# Side-chain changes in a nanobody designed against an archaeal nuclease domain

The target is an archaeal Phage-Barnase-EndoU-ColicinE5/D-RelE like nuclease 3 domain-containing protein.

Target sequence: MDVIIFEVNDKTGRKIRLTKRAWTHIREEHPEIVDPEEIAKVLKMPNKILSSDRDDSVGWYFLYKKERKEYLKVSAKYLNGEGFIITAHHTTKLQ

Starting nanobody, numbered sequentially along the chain: QVQLVESGGGLVQPGRSLRLSCAASGYTLGSFFMAWYRQAPGKQRELVASIGVDGKTDYADSVKGRFTISRDNGKNTVYLQMNSLKPEDTAVYYCNVGGSDYWGQGTQVTVSS

Predicted starting complex, target first:
Amino acid sequence: MDVIIFEVNDKTGRKIRLTKRAWTHIREEHPEIVDPEEIAKVLKMPNKILSSDRDDSVGWYFLYKKERKEYLKVSAKYLNGEGFIITAHHTTKLQ
Amino acid sequence: QVQLVESGGGLVQPGRSLRLSCAASGYTLGSFFMAWYRQAPGKQRELVASIGVDGKTDYADSVKGRFTISRDNGKNTVYLQMNSLKPEDTAVYYCNVGGSDYWGQGTQVTVSS
Repeated sequence: MDVIIFEVNDKTGRKIRLTKRAWTHIREEHPEIVDPEEIAKVLKMPNKILSSDRDDSVGWYFLYKKERKEYLKVSAKYLNGEGFIITAHHTTKLQ
Repeated sequence: QVQLVESGGGLVQPGRSLRLSCAASGYTLGSFFMAWYRQAPGKQRELVASIGVDGKTDYADSVKGRFTISRDNGKNTVYLQMNSLKPEDTAVYYCNVGGSDYWGQGTQVTVSS
């Protein structure tokens, strides 16, 4: 059983989980993201939520980080009204 | 960035107890895997106790039966109750949100005659 790092309700009330496996992936690919609470904050207070054009079971959450002049983008896969985080990274684009 | 504040450390005699607290403003600690670590001088930081989102606890062998991790969601606080303290428990104690690379200042526990 994979360890759950956090479980939060996103801005729309959907339960989203970060697993240890996904967190390890994020840390390896995007080492500047050091605190999982930053990801939880994006889910709870995003500036924008979009659905992937190619897969509406994938949601994208964006929160602008003034100190970086970038968004922190969090991608989640939805299943049965809940979600699991796929990845997170910084970007200047809302896409 | 999350800032966690540890408190409750001090100088105590062997066999006594201390209760450490971990608080964060603006965050719901009950949503996170939480853990206590300790670091003695010249040693690596070691995991002491953890409490999962589901409330399940786990402990290092060296503290089982003496230490208890708990969470009070009403106070948004995680505790470490440390009983039957020994000189080898002397360390700086840190709480941590699971997987975070951020560490607070910690709270010093010194067990000495």

All structures and binding effects described here are computed, and none has been measured.

## Binder positions 31 and 32 in CDR1

The first step makes the changes Phe32→Glu/Tyr102→Lys, and modelled binding moves sharply downward relative to the parent, the best design so far. In the parent, binder Phe32 rests against target Phe6, Glu37 and Ala40, while Tyr102 in CDR3 lies on target Val34. The variant cannot be placed reliably on the target. Both changes put a charge where a ring meets nonpolar surface, so either could be responsible.

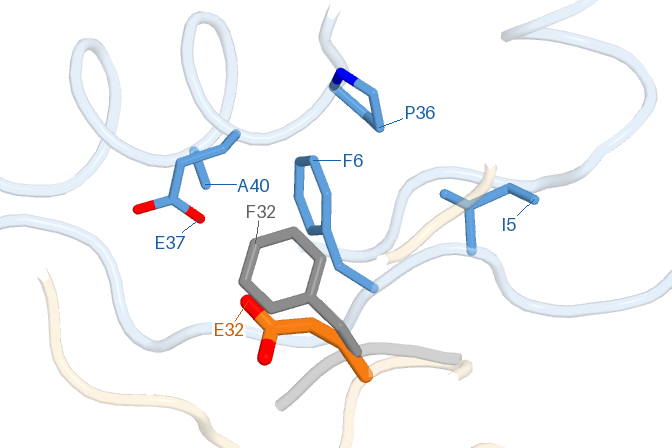
Phe32→Glu laid onto the parent's pose near target Phe6, Glu37 and Ala40, with the old side chain gray, the new one orange and target residues blue. Each close-up shows one of several predicted models, with close polar atoms joined by dashes; the text follows the consensus of the predictions, so the two can differ.

After Ser31→Asn in step 2, predicted affinity is roughly maintained, and the parent stays. Binder residue 31 hydrogen-bonds to target Glu7 backbone to backbone, which either amino acid can do. Asparagine also reaches target Val8, and binder Phe32 gains contact with Pro36, without evident benefit.

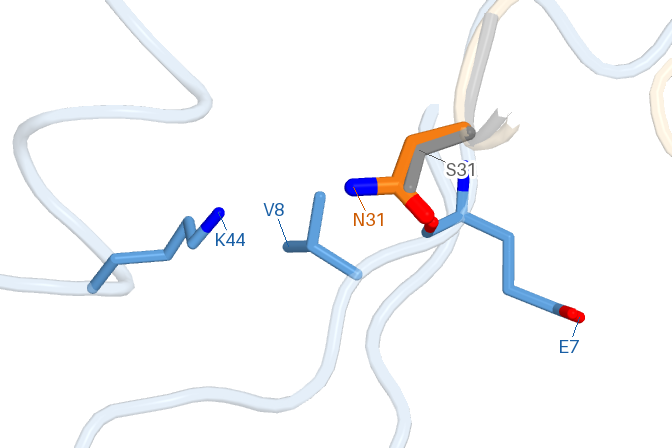
Ser31→Asn beside target Glu7 and Val8.

Step 3, Phe32→Leu, makes the nanobody a far poorer predicted binder than the parent. No dependable complex emerges. Leucine is hydrophobic but smaller and branched, which suggests that the surface formed by target Phe6, Glu37 and Ala40 needs a broad, flat ring.

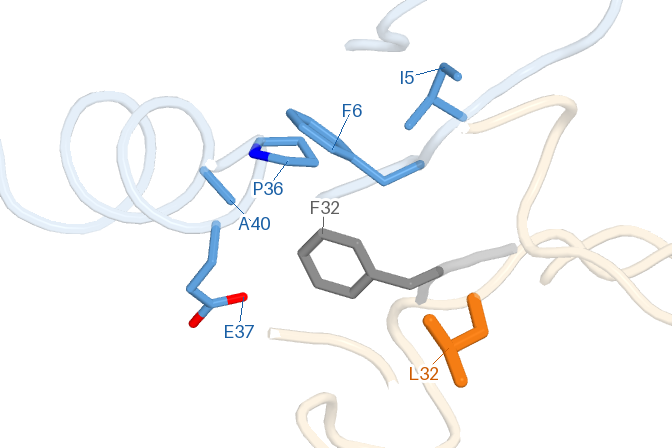
Phe32→Leu with target Phe6, Glu37 and Ala40.

With Phe32→Met/Ser100→Gly in step 4, the model puts binding far below the parent's. Binder Ser100 in CDR3 only grazes target Val34, Asp35 and Pro36, whereas Phe32 makes substantial contact, and the variant has no settled position. The loss of the ring is the likelier cause, though this pair alone cannot show it.

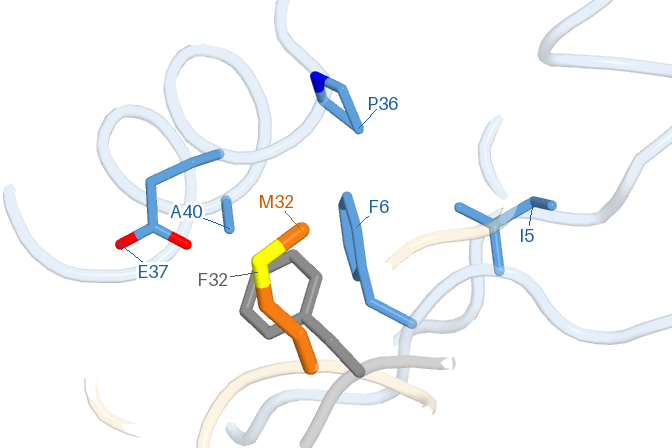
Phe32→Met with target Phe6, Glu37 and Ala40.

## Position 100 in CDR3 and the CDR1 contacts

Step 5 makes Ser100→Gly alone, and predicted affinity increases over the parent's, so the change is carried forward. Like serine, glycine only brushes the target, now at Trp23, Val34 and Pro36. The contacts do not explain the gain, although glycine may let the loop turn more easily. The result also points to methionine as the cause of the loss in step 4.

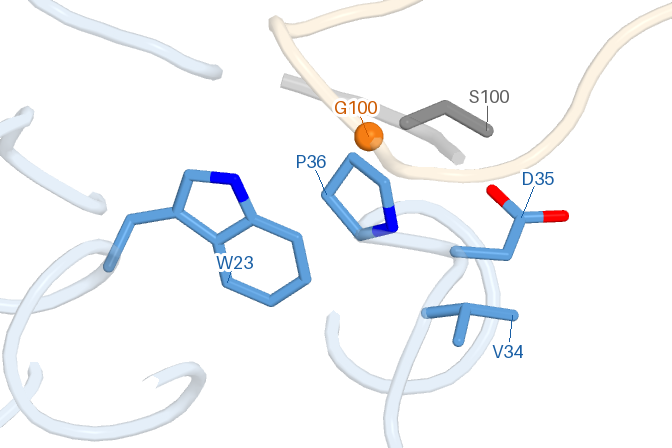
Ser100→Gly near target Trp23, Val34, Asp35 and Pro36.

Step 6 combines Tyr27→Arg/Ser31→Asn/Phe33→Leu/Lys56→Ser, giving a better predicted binder that becomes the parent. Binder Arg27 in CDR1 retains the tyrosine's contact with target Glu37 and adds a salt bridge to Asp35. Asn31 and Leu33 preserve the backbone hydrogen bonds to Glu7 and Ile5 of the target's strand. Leu33 still lies against Ile5 but gives up Val3, and residue 56 in CDR2 has no lasting contact in either form. No single change can be given the credit.

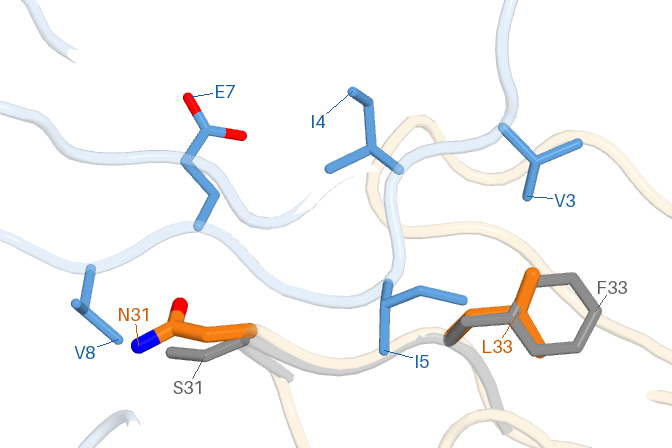
Phe33→Leu and Ser31→Asn along target Val3, Ile5, Glu7 and Val8.

Following Leu33→Thr in step 7, computed binding falls far below that of the parent. The variant's placement is uncertain. Threonine could in principle keep the backbone bond to target Ile5, but it is shorter, polar and branched close to the main chain, and probably covers that isoleucine less well than leucine does.

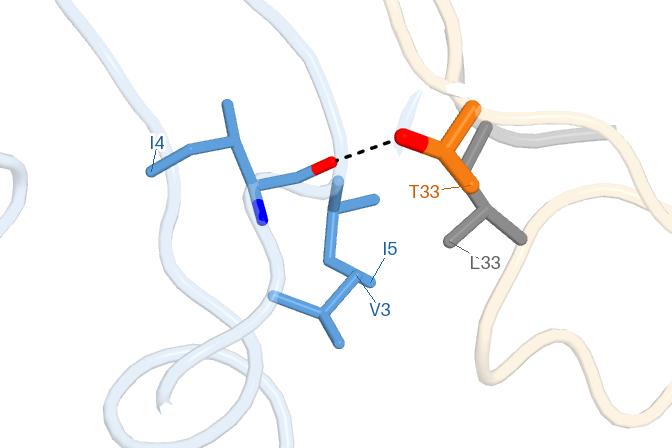
Leu33→Thr beside target Val3, Ile4 and Ile5.

In step 8, Phe32→Lys greatly decreases predicted affinity relative to the parent. The binder's ring here contacts target Phe6, Pro36 and Glu37, and with lysine the model finds no convincing arrangement. Any attraction to Glu37 apparently cannot make up for the loss of aromatic packing.

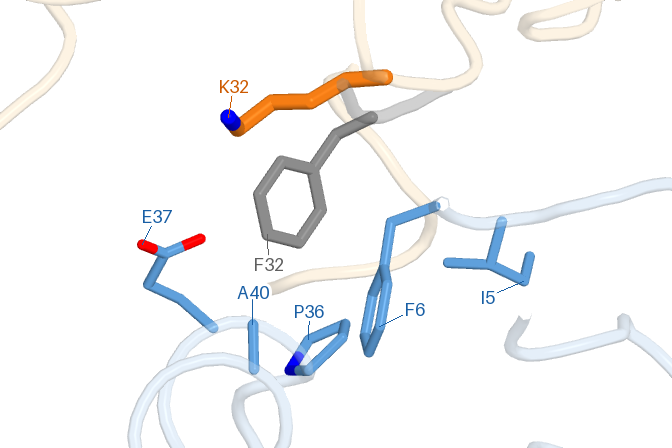
Phe32→Lys with target Phe6, Pro36 and Glu37.

## The CDR3 glycines and the neighbouring CDR1 site

Step 9, Gly100→Asp, yields a much weaker predicted binder than the parent. The binder's glycine skims target Trp23, Val34 and Pro36, and the variant has no well-defined bound position. Aspartate may be too large here, and it would bring negative charge close to both target Asp35 and binder Asp101.

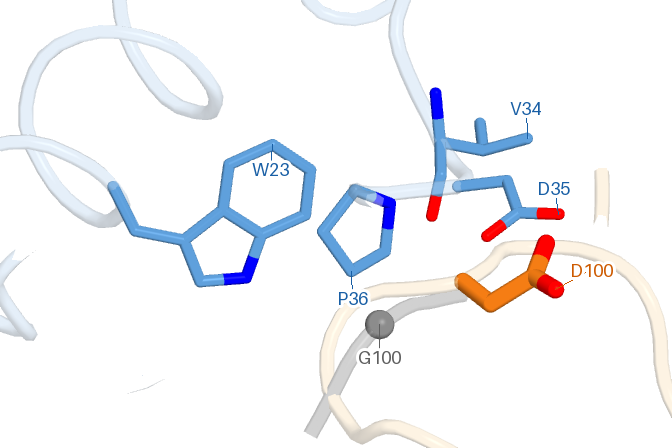
Gly100→Asp laid onto the parent's pose near target Trp23, Val34, Asp35 and Pro36.

According to the model, Gly98→Ser in step 10 sends binding steeply downward from the parent's level. The backbone of binder Gly98 hydrogen-bonds to target Trp23, and no reliable complex remains with serine. Sensitivity to so small an addition suggests either very little room or a backbone conformation that only glycine adopts easily.

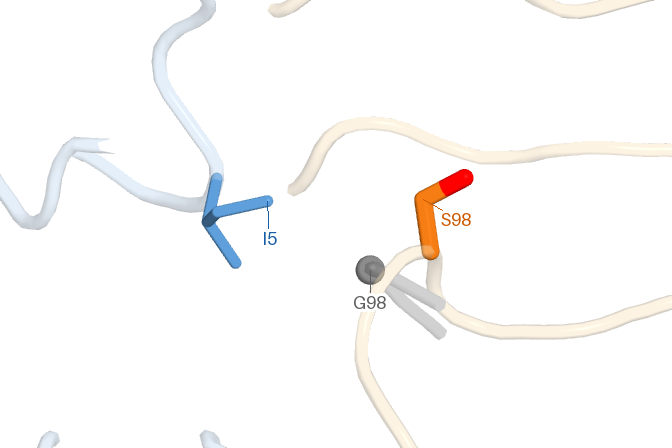
Gly98→Ser near target Ile5.

Step 11 introduces Arg27→Tyr/Phe32→Tyr/Gly99→Phe/Gly100→Ser, and predicted affinity stays about level with the parent's, so none of these changes is kept. Binder Tyr27 replaces the salt bridge to target Asp35 with a hydrogen bond and lies against Asp35 and Glu37. Tyr32 preserves the ring's contacts and adds hydrogen bonding to the side chain and backbone of Glu37.

In CDR3, Phe99 reaches target Ile5 where glycine only grazed Trp23, and Ser100 rests on Pro36. Binder Asn31 also picks up Val8. Gains and losses may cancel, but tyrosine is evidently tolerated at position 32 in this setting.

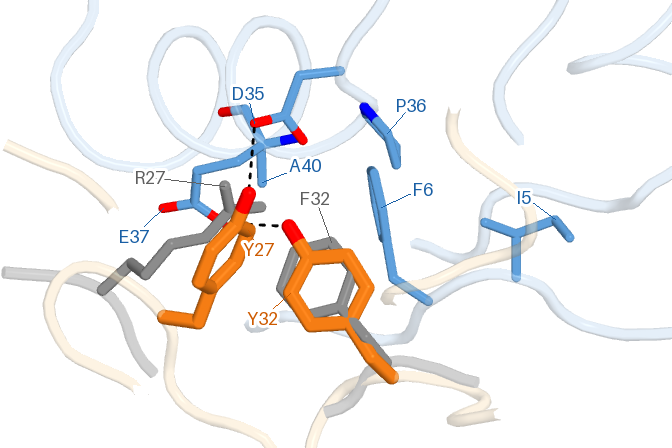
Phe32→Tyr and Arg27→Tyr with target Phe6, Asp35, Pro36 and Glu37.

Relative to the parent, Phe32→His in step 12 makes the nanobody a far poorer binder in the model, with no trustworthy placement. Histidine is aromatic, but its ring is smaller and more polar than that of phenylalanine or tyrosine, and probably matches target Phe6 and Pro36 badly.

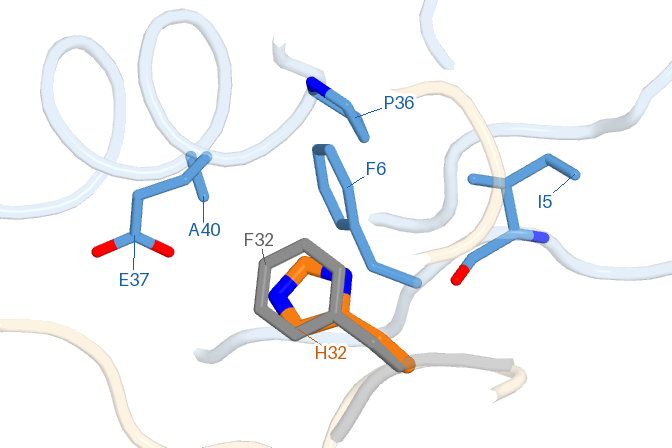
Phe32→His laid onto the parent's pose beside target Phe6, Pro36 and Glu37.

## The surface around target Ile5 and Phe6

With Gly99→Met in step 13, modelled binding moves upward, and the variant replaces the parent. Where the binder's glycine has only a glancing contact with target Trp23, methionine hydrogen-bonds to it through the backbone and extends its side chain over Ile5 and Lys20. The gain plausibly comes from covering the isoleucine and the hydrocarbon part of the lysine, a patch that glycine cannot reach.

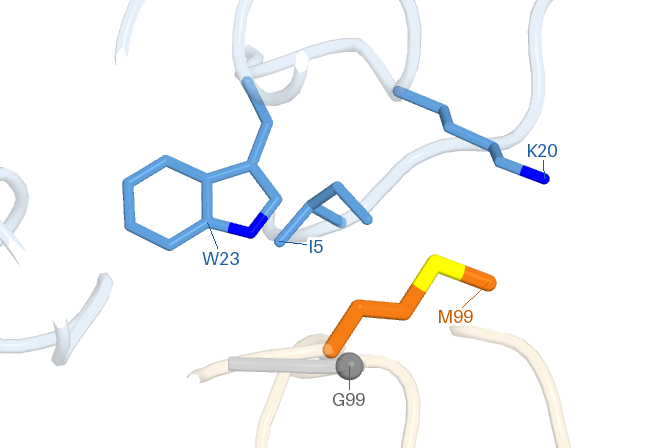
Gly99→Met with target Ile5, Lys20 and Trp23.

Step 14 makes Leu33→Ile/Val53→Ser/Gly100→Ile/Asp101→Val, and predicted affinity drops heavily against the parent. The variant cannot be positioned with confidence. In the parent, binder Leu33 lies against target Ile5, Val53 in CDR2 meets Ile4, and Gly100 passes close to the surface. Asp101 forms a salt bridge with the target's Arg27, and both touches Val34 and pairs with its backbone. Valine cannot form that salt bridge, but the other changes alter shape or polarity too, so the loss cannot be assigned.

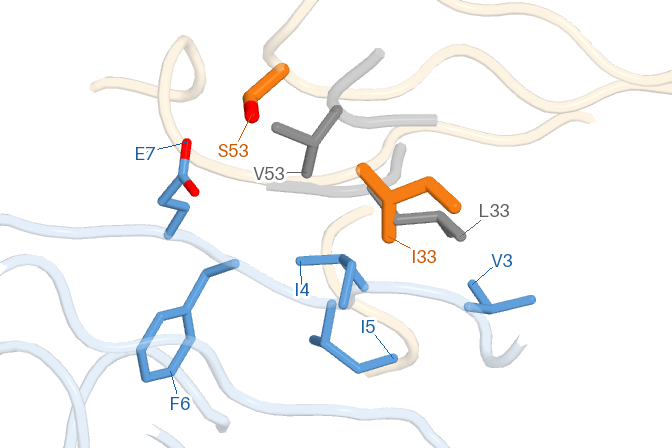
Leu33→Ile and Val53→Ser along target Ile4, Ile5 and Phe6.

Phe32→Val, in step 15, leaves the nanobody a much poorer predicted binder than the parent. No clear bound arrangement is found. The short, branched valine presumably cannot span target Phe6, Pro36 and Glu37 as the ring does, in keeping with the result for leucine.

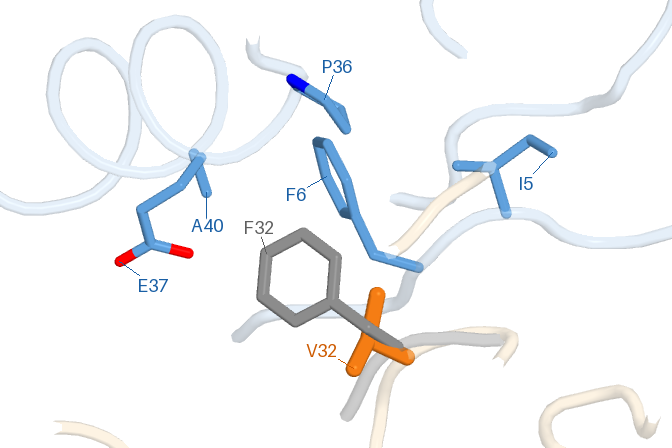
Phe32→Val with target Phe6, Pro36 and Glu37.

After Arg27→Tyr/Met99→Phe in step 16, computed binding rises above the parent's, and both changes are carried forward. Binder Tyr27 keeps contact with target Glu37 but loses the salt bridge to Asp35. Phe99 covers Ile5 and Lys20 as methionine does, though without the backbone bond to Trp23. Elsewhere, binder Asn31 gains target Val8, Phe32 gains Ala40 and Val53 gains Phe6.

Closer packing appears to outweigh the lost polar contacts, although the two changes cannot be separated. This design differs from the variant of step 11 only in having Phe32 and Gly100, which suggests that Tyr32, Ser100 or both hold that variant back.

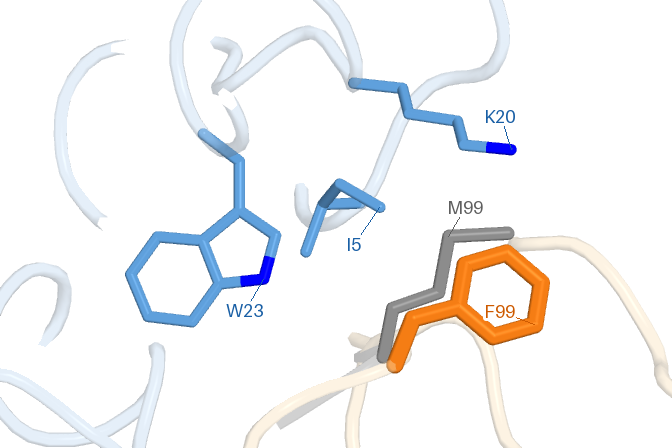
Met99→Phe with target Ile5, Lys20 and Trp23.

In step 17, Gly98→His causes a large decrease in predicted affinity from the parent's. The model no longer settles on a complex. As with serine, a side chain at binder position 98 probably crowds or reshapes the stretch of backbone that hydrogen-bonds to target Trp23.

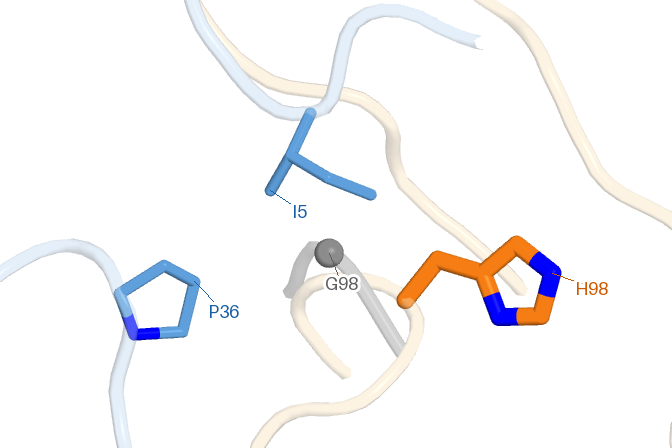
Gly98→His laid onto the parent's pose near target Ile5 and Pro36.

Step 18, Asn31→Ser/Phe32→Tyr/Leu33→Phe/Ser56→Lys, produces a far weaker predicted binder than the parent. The variant's position is unresolved. The parent's residues 31 to 33 pair with the target's strand at Glu7 and Ile5 and cover Val8, Phe6 and the nearby helix, while residue 56 makes no persistent contact. Each incoming residue is tolerated in some earlier design, so the combination or its new surroundings seem to matter.

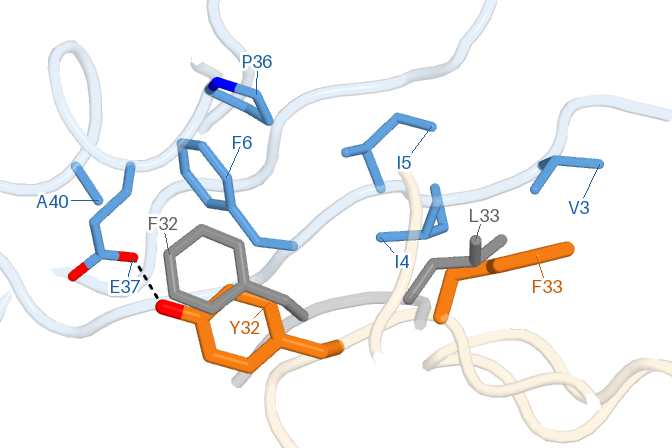
Phe32→Tyr and Leu33→Phe with target Ile5, Phe6, Pro36 and Glu37.

Step 19 makes Leu33→Phe alone, and modelled binding again falls far below the parent's. With no reliable placement, the contacts of binder Leu33 with target Ile5 have no counterpart to compare. This change would suffice to account for step 18. Phe33 is accommodated in the starting design, where residue 99 is glycine, but Phe99 now also lies on Ile5, and the two rings may compete for space.

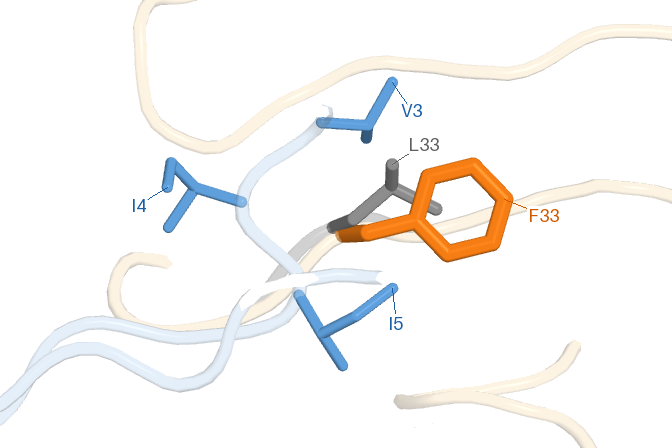
Leu33→Phe laid onto the parent's pose beside target Val3, Ile4 and Ile5.

## The interface as a whole

The best design overall is that of step 16, which carries Ser31→Asn/Phe33→Leu/Lys56→Ser/Gly99→Phe/Ser100→Gly relative to the start. It is predicted to bind far better than the starting nanobody, and its interface is modelled with confidence.

Final sequence: QVQLVESGGGLVQPGRSLRLSCAASGYTLGNFLMAWYRQAPGKQRELVASIGVDGSTDYADSVKGRFTISRDNGKNTVYLQMNSLKPEDTAVYYCNVGFGDYWGQGTQVTVSS

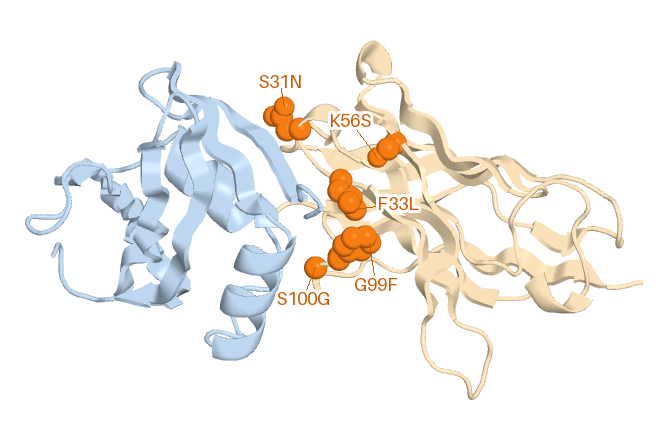
The whole final complex, with the target pale blue, the binder pale orange and the side chains that differ from the start as orange spheres.

The predictions favor a binder whose CDR1 pairs with the target's strand through the backbone of residues 31 and 33, and which sets phenylalanine at position 32 against target Phe6, Pro36, Glu37 and Ala40. Tyrosine is the only replacement tolerated there, and only in one combination. Position 33 suits leucine against target Ile5, while position 31 accepts serine or asparagine. Binder position 27 can meet Glu37 with tyrosine or arginine, so a salt bridge to Asp35 appears optional.

In CDR3, the predictions favor a large hydrophobic side chain at position 99, methionine or phenylalanine, over target Ile5 and Lys20. Glycine is preferred on either side, at 98 for the backbone bond to Trp23 and at 100, where serine is tolerated but less favorable. Binder Asp101 retains its salt bridge to target Arg27 and its backbone pairing with Val34, though it is never tested alone. Binder Val53, Val97 and Tyr102 add contacts with target Phe6, Pro36 and Asp35, respectively.

The changes to avoid, on these predictions, are charged, aliphatic or histidine side chains at binder position 32, a side chain at 98, aspartate at 100, threonine at 33, and phenylalanine at 33 in a design that already has it at 99.